A surface rich in carboxylates and hydroxyl groups is already well satisfied by water, so a binder must replace the hydrogen bonds it displaces. That is the problem posed by this site on a CBS domain-containing protein from Candidatus Desantisbacteria, where acidic residues and serines mingle with a few nonpolar side chains. All structures and changes in binding described here come from computation, not experiment.

Target: MGGVISVHLDDLVRIVAQTLNQNRIHAVSVVTKDGAVVGVISEIDVIGAIDEDIDTLKAEDIMCSSCIRTITPQSPLIEAAKMMREIKCHRLLIMGEDAKDDVAVGVLSASDIVAEMAKNN

Starting nanobody: DVQLVESGGGLVHPGGSLRLSCAASGRGFIPGLMGWFRQAPGKDREFVAAIKMVSGRTYYADSVQGRFTISRDNDKNSVYLQMNSLKPEDTAVYYCAASPIGLRPRSEETYDYWGRGTQVTVSS

Predicted complex (target, then binder):
Amino acid sequence: MGGVISVHLDDLVRIVAQTLNQNRIHAVSVVTKDGAVVGVISEIDVIGAIDEDIDTLKAEDIMCSSCIRTITPQSPLIEAAKMMREIKCHRLLIMGEDAKDDVAVGVLSASDIVAEMAKNN
Amino acid sequence: DVQLVESGGGLVHPGGSLRLSCAASGRGFIPGLMGWFRQAPGKDREFVAAIKMVSGRTYYADSVQGRFTISRDNDKNSVYLQMNSLKPEDTAVYYCAASPIGLRPRSEETYDYWGRGTQVTVSS
Repeated sequence: MGGVISVHLDDLVRIVAQTLNQNRIHAVSVVTKDGAVVGVISEIDVIGAIDEDIDTLKAEDIMCSSCIRTITPQSPLIEAAKMMREIKCHRLLIMGEDAKDDVAVGVLSASDIVAEMAKNN
Repeated sequence: DVQLVESGGGLVHPGGSLRLSCAASGRGFIPGLMGWFRQAPGKDREFVAAIKMVSGRTYYADSVQGRFTISRDNDKNSVYLQMNSLKPEDTAVYYCAASPIGLRPRSEETYDYWGRGTQVTVSS
């Protein structure tokens, strides 16, 4: 399963940037040492640190904690869209079958919803 | 909408203590960073303390280091400021502030949401 790539709270922002670039992805989840998902970092969050020392800043310093509002793979698209609008996040984590495992299996983006809305099926 | 409600202000003698509380509410809002600022009459608002809500990492202004302690309760989206060894110079309106992200915790512009403030007066 190609789950969501994660970084740790204490990872340097340089490592976050390298992870995004090397894996050709646009967002990562942020986990604690116990594996709990506590935030999301997107490319725009990394760009927000352009004037900072990314060899000193950590993932926790730029992550969005509100954007960890999660959905399941079975969640209706309209529910996901409403959630993004309500919390003003453009990405939501898709969690696995057992929330206690805290395994994110994917990321649903606003772009994914727009792409689906553009279909005339 | 997000609301921050402060409480615990009041009048106290020099050397005394007060505990401020702030609760954040709002559908879908999970603060990443919460903090306290203060403004004395005729002065600019200044940073007092902040806490990263997930890690618990704390930040303090030099003027309060060692006397004030910030803590959090994630279940209530709340922070507390324990203020000990209070001085007349600590007299101000104390504002709670919150942000979904934690970059530059000492800067006012980091914080998207602000409370109405609670008065703290340290006087003989």

Numbering is sequential along each chain and follows no antibody scheme. Each mutation is made on the template, the best design so far. The starting nanobody has no reliably predicted binding mode.

## Round 1: I30V

I30V, in CDR1, leaves predicted affinity essentially unchanged. Valine is isoleucine shortened by one carbon, and neither version settles convincingly on the target, so there are no contacts to compare. The template keeps Ile30.

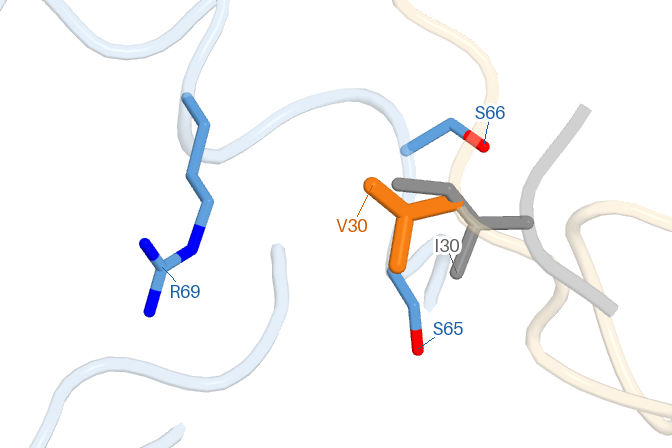
I30V near target Ser65, Ser66 and Arg69, with the old side chain gray, the new one orange and target residues blue. Only one of the repeated predictions is pictured each time, with dashes for its possible hydrogen bonds; the text counts only contacts that most of the models share.

## Round 2: P100D

P100D, in CDR3, is expected to enhance affinity. A defined complex emerges, in which Asp100 hydrogen-bonds to target Ser65, including backbone to backbone, and both rests against and hydrogen-bonds to Ser66. Proline lacks an amide hydrogen and restricts the chain, so its removal may permit this pairing. This design becomes the template.

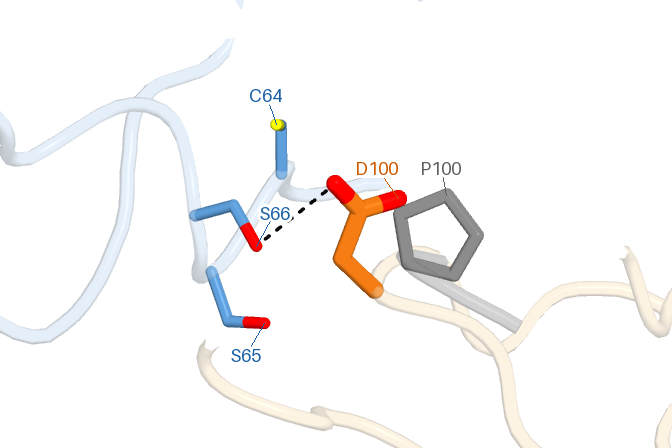
P100D with target Cys64, Ser65 and Ser66.

## Round 3: S55N

Predicted affinity is lower with S55N, in CDR2. Ser55 hydrogen-bonds to target Glu60 through both backbone and side chain, whereas the asparagine variant cannot be placed reliably. A short hydroxyl probably fits this carboxylate better than a longer amide.

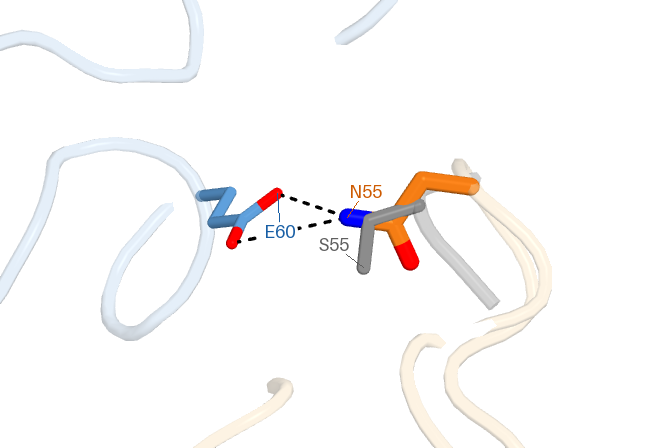
S55N beside target Glu60.

## Round 4: G32L

G32L, in CDR1, is expected to reduce affinity. The backbone of Gly32 hydrogen-bonds to target Ser65, and with leucine the binding mode becomes uncertain. So close an approach may leave no room for a side chain.

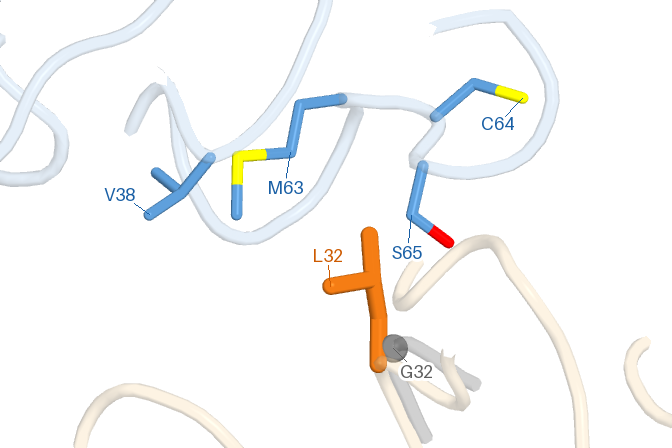
G32L with target Val38, Met63, Cys64 and Ser65.

## Round 5: D100S

With D100S, predicted affinity holds steady. Serine preserves the hydrogen bonds to target Ser65 and Ser66, though packing against Ser66 lapses, as does that of binder Ile30 against target Ile68. Hydrogen bonding therefore seems to matter more here than negative charge. Asp100 stays.

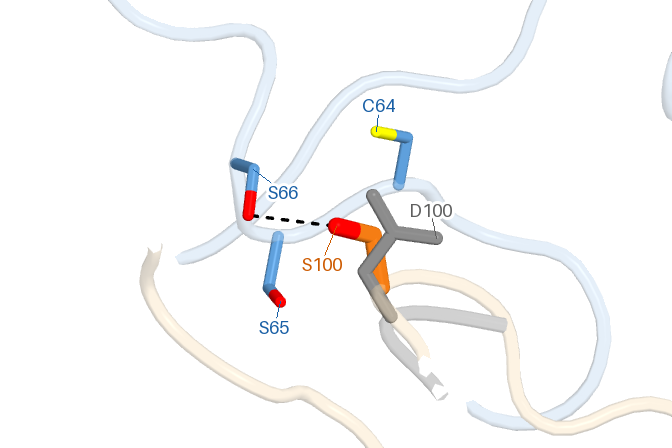
D100S with target Cys64, Ser65 and Ser66.

## Round 6: G102K

G102K, in CDR3, lowers predicted affinity. Gly102 only grazes target Asp61, and although lysine might complement that acid, the variant has no dependable placement. The loop may need glycine's small size or conformational freedom.

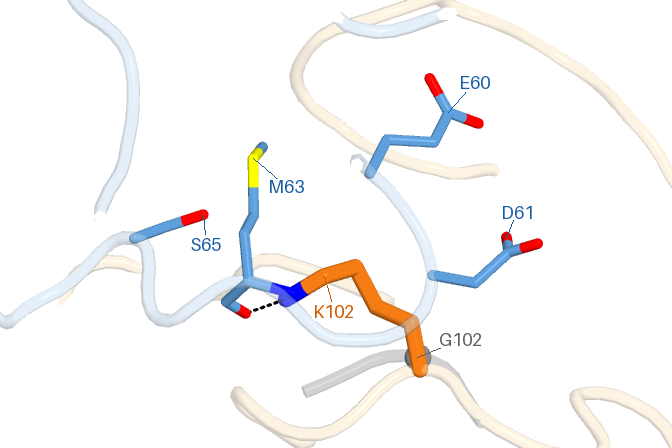
G102K with target Glu60, Asp61, Met63 and Ser65.

## Round 7: S55Y

S55Y is expected to reduce affinity sharply. The serine's hydrogen bonds to target Glu60 give way to an unresolved binding mode. Tyrosine keeps a hydroxyl but holds it beyond a bulky ring, which, with the asparagine result, suggests that size is limiting.

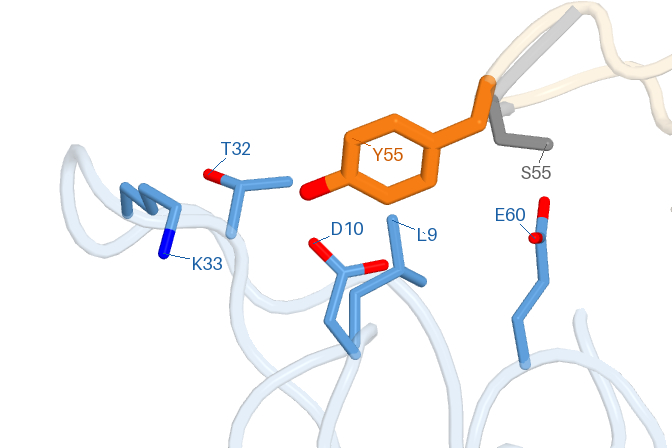
S55Y, laid onto the template's pose, with target Leu9, Asp10, Thr32, Lys33 and Glu60.

## Round 8: R57L

Predicted affinity falls with R57L, in CDR2. Neither residue touches the target consistently, so the effect appears indirect. Binder Gly102 gains a backbone bond to target Asp61, but Ile30, Gly32 and Asp100 each lose a backbone hydrogen bond to target Ser65. Removing positive charge near an acidic patch may shift the nanobody.

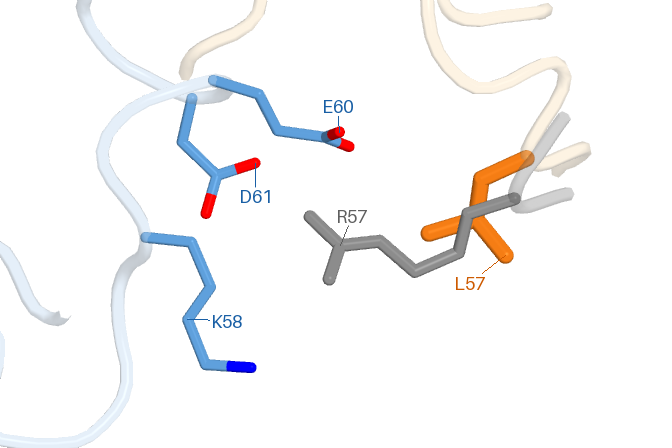
R57L near target Lys58, Glu60 and Asp61.

## Round 9: G32K

For G32K, predicted affinity is much lower. Where glycine bonds to target Ser65, lysine yields no credible complex. A flexible, charged chain does worse than leucine despite the nearby acids, consistent with a shortage of space.

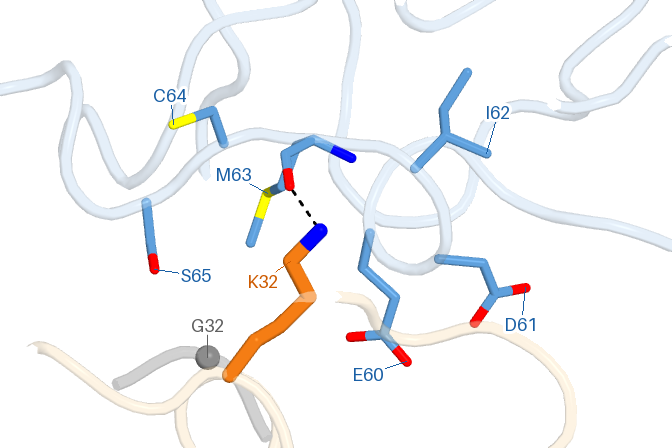
G32K with the target stretch from Glu60 to Ser65.

## Round 10: R27Q

R27Q, in CDR1, is expected to reduce affinity. Glutamine hydrogen-bonds to target Glu86, which arginine merely brushes, and binder Gly102 pairs with target Asp61. However, the same backbone bonds to Ser65 disappear as with R57L, and their loss probably outweighs these gains.

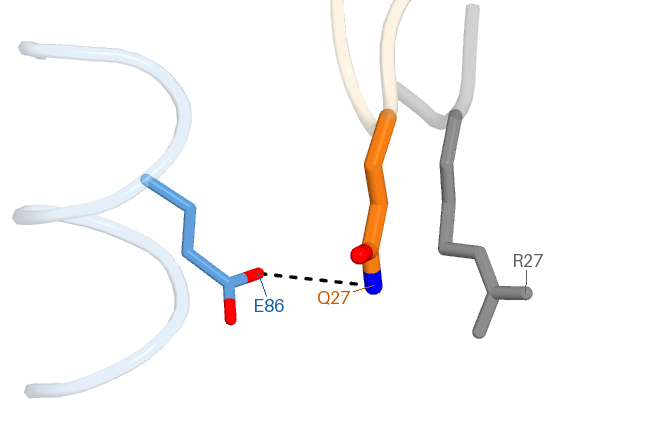
R27Q beside target Glu86.

## Round 11: G32Y

G32Y brings a large drop in predicted affinity. No trustworthy arrangement replaces the one in which Gly32 bonds to target Ser65. An aromatic ring is presumably too large for the gap.

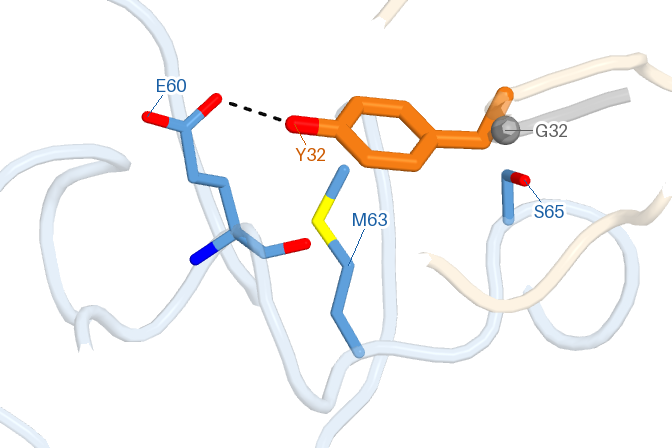
G32Y with target Glu60, Met63 and Ser65.

## Round 12: L103K

Predicted affinity is lower for L103K, in CDR3. Like leucine, lysine lies against target Glu52 and Leu57 and pairs its backbone with Asp61, and it adds a hydrogen bond to the Gly48 backbone. The contacts alone do not explain the decline, though partly burying a charge may cost more than that bond returns.

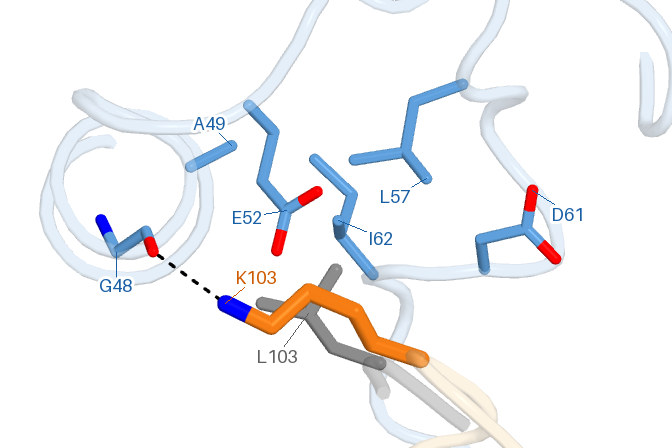
L103K with target Gly48, Ala49, Glu52, Leu57, Asp61 and Ile62.

## Round 13: G32P

G32P is expected to reduce affinity greatly. Proline cannot donate a backbone hydrogen bond and stiffens the loop, and the complex that holds Gly32 against target Ser65 is no longer well defined. Since every replacement fares poorly, glycine's compactness and flexibility seem the common requirement.

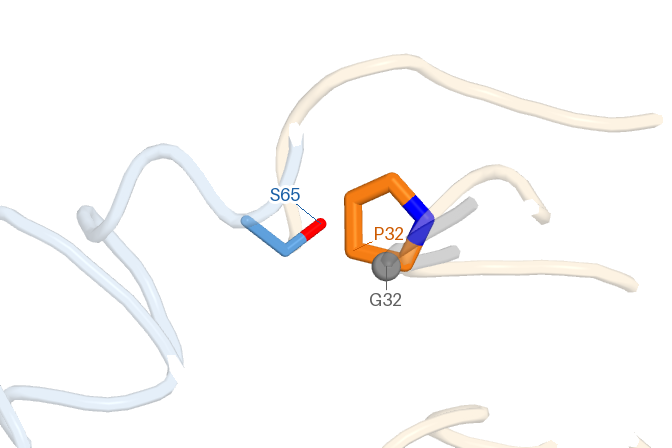
G32P beside target Ser65.

## Round 14: Y113W

With Y113W, in CDR3, predicted affinity declines. Tryptophan leans on target Lys88, which tyrosine hardly reaches, and binder Ile30 and Gly102 gain backbone bonds to target Ser66 and Asp61, respectively. Yet Ile30 and Gly32 lose their bonds to Ser65, and binder Val54 leaves target Leu9. The larger ring apparently displaces more valuable contacts, and the template remains the P100D design.

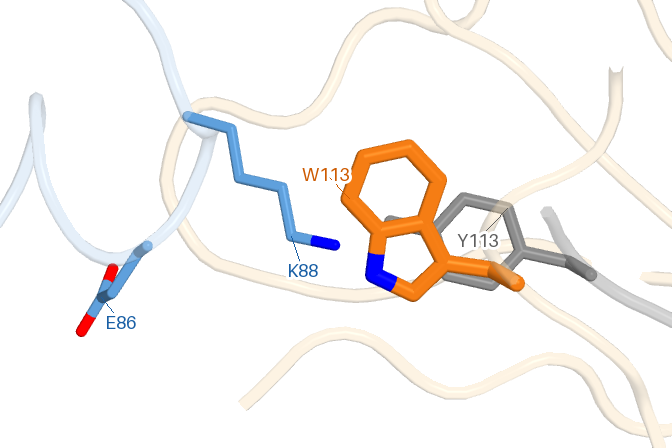
Y113W with target Glu86 and Lys88.

## Round 15: K52F

Predicted affinity is higher with K52F, in CDR2. Lys52 rests on target Glu60 and forms a salt bridge with Asp61, while phenylalanine packs against both. Binder Val54 gains a backbone hydrogen bond to Glu60, Arg57 a salt bridge to it, and Gly102 a backbone pairing with Asp61. The ring may seat the loops so that its neighbors more than repay the lost ion pair. The template is now P100D/K52F.

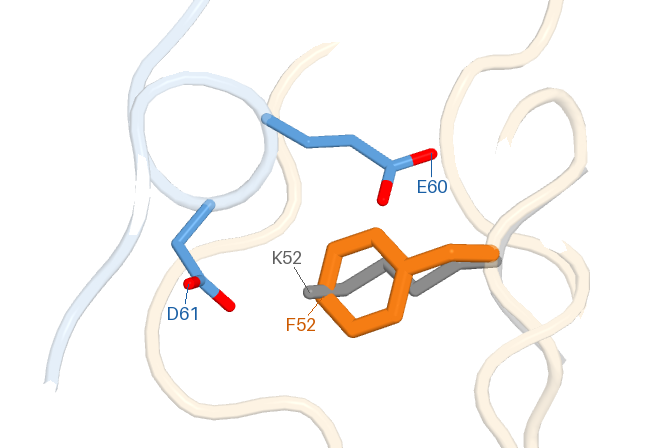
K52F with target Glu60 and Asp61.

## Round 16: G102D

G102D lowers predicted affinity steeply. Gly102 now pairs its backbone with target Asp61, but the aspartate variant has no clear binding mode. Both charges are unfavorable here, pointing to a need for glycine, and repulsion from Asp61 may add to the penalty.

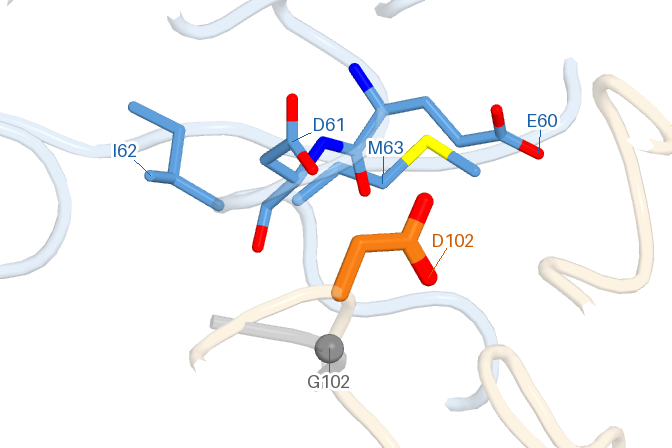
G102D, laid onto the template's pose, with target Glu60, Asp61, Ile62 and Met63.

## Round 17: I101R

I101R, in CDR3, is expected to enhance affinity. Isoleucine packs against target Ile62 and Cys64. Arginine gives up Ile62, keeps Cys64 and forms a salt bridge with Asp45, while binder Ile30 gains packing on target Ser66. Its long chain plausibly supplies nonpolar contact while delivering charge to the acid. The mutation is carried forward.

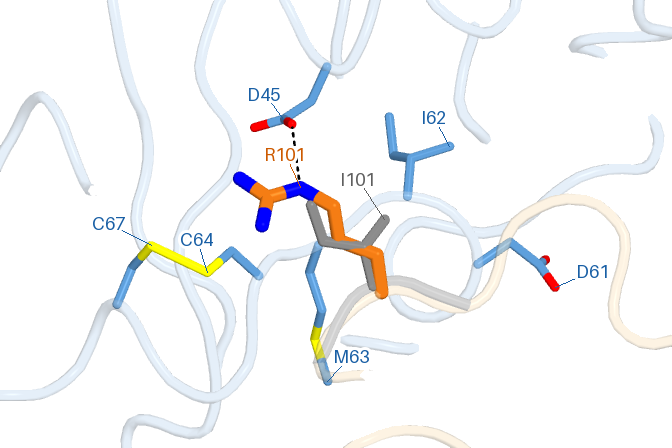
I101R with target Asp45, Asp61, Ile62, Met63, Cys64 and Cys67.

## What the site asks of a binder

The best design is P100D/K52F/I101R. Its predicted affinity is far higher than that of the starting nanobody, although its interface is modelled with only moderate confidence.

Final nanobody: DVQLVESGGGLVHPGGSLRLSCAASGRGFIPGLMGWFRQAPGKDREFVAAIFMVSGRTYYADSVQGRFTISRDNDKNSVYLQMNSLKPEDTAVYYCAASDRGLRPRSEETYDYWGRGTQVTVSS

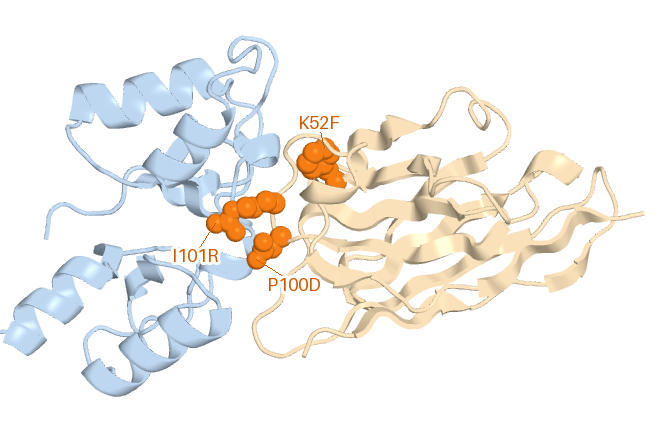
The final complex, with the target pale blue, the binder pale orange and the side chains changed from the start as orange spheres.

The predictions favor close backbone contact with two parts of the target. Ser65 and Ser66 are held by binder Ile30, Gly32 and position 100, where aspartate or serine serves. Glu60 and Asp61 are met by the backbones of binder Val54, Ser55, Gly102 and Leu103. These contacts call for glycine at 32 and 102 and a small hydroxyl at 55, supported by nonpolar packing from Phe52 and Leu103.

Around this core, the predictions favor arginines that reach target acids: Arg27 to Glu86, Arg57 to Glu60 and Asp61, and Arg101 to Asp45. Binder Arg104 also pairs with target Glu52, though it is never varied. Positive charge is no general remedy, since lysine is disfavored at 32, 52, 102 and 103. The changes to avoid are proline at 100, replacing either glycine, added bulk at 55 or 113, and new peripheral contacts gained at the expense of the hydrogen bonds to Ser65.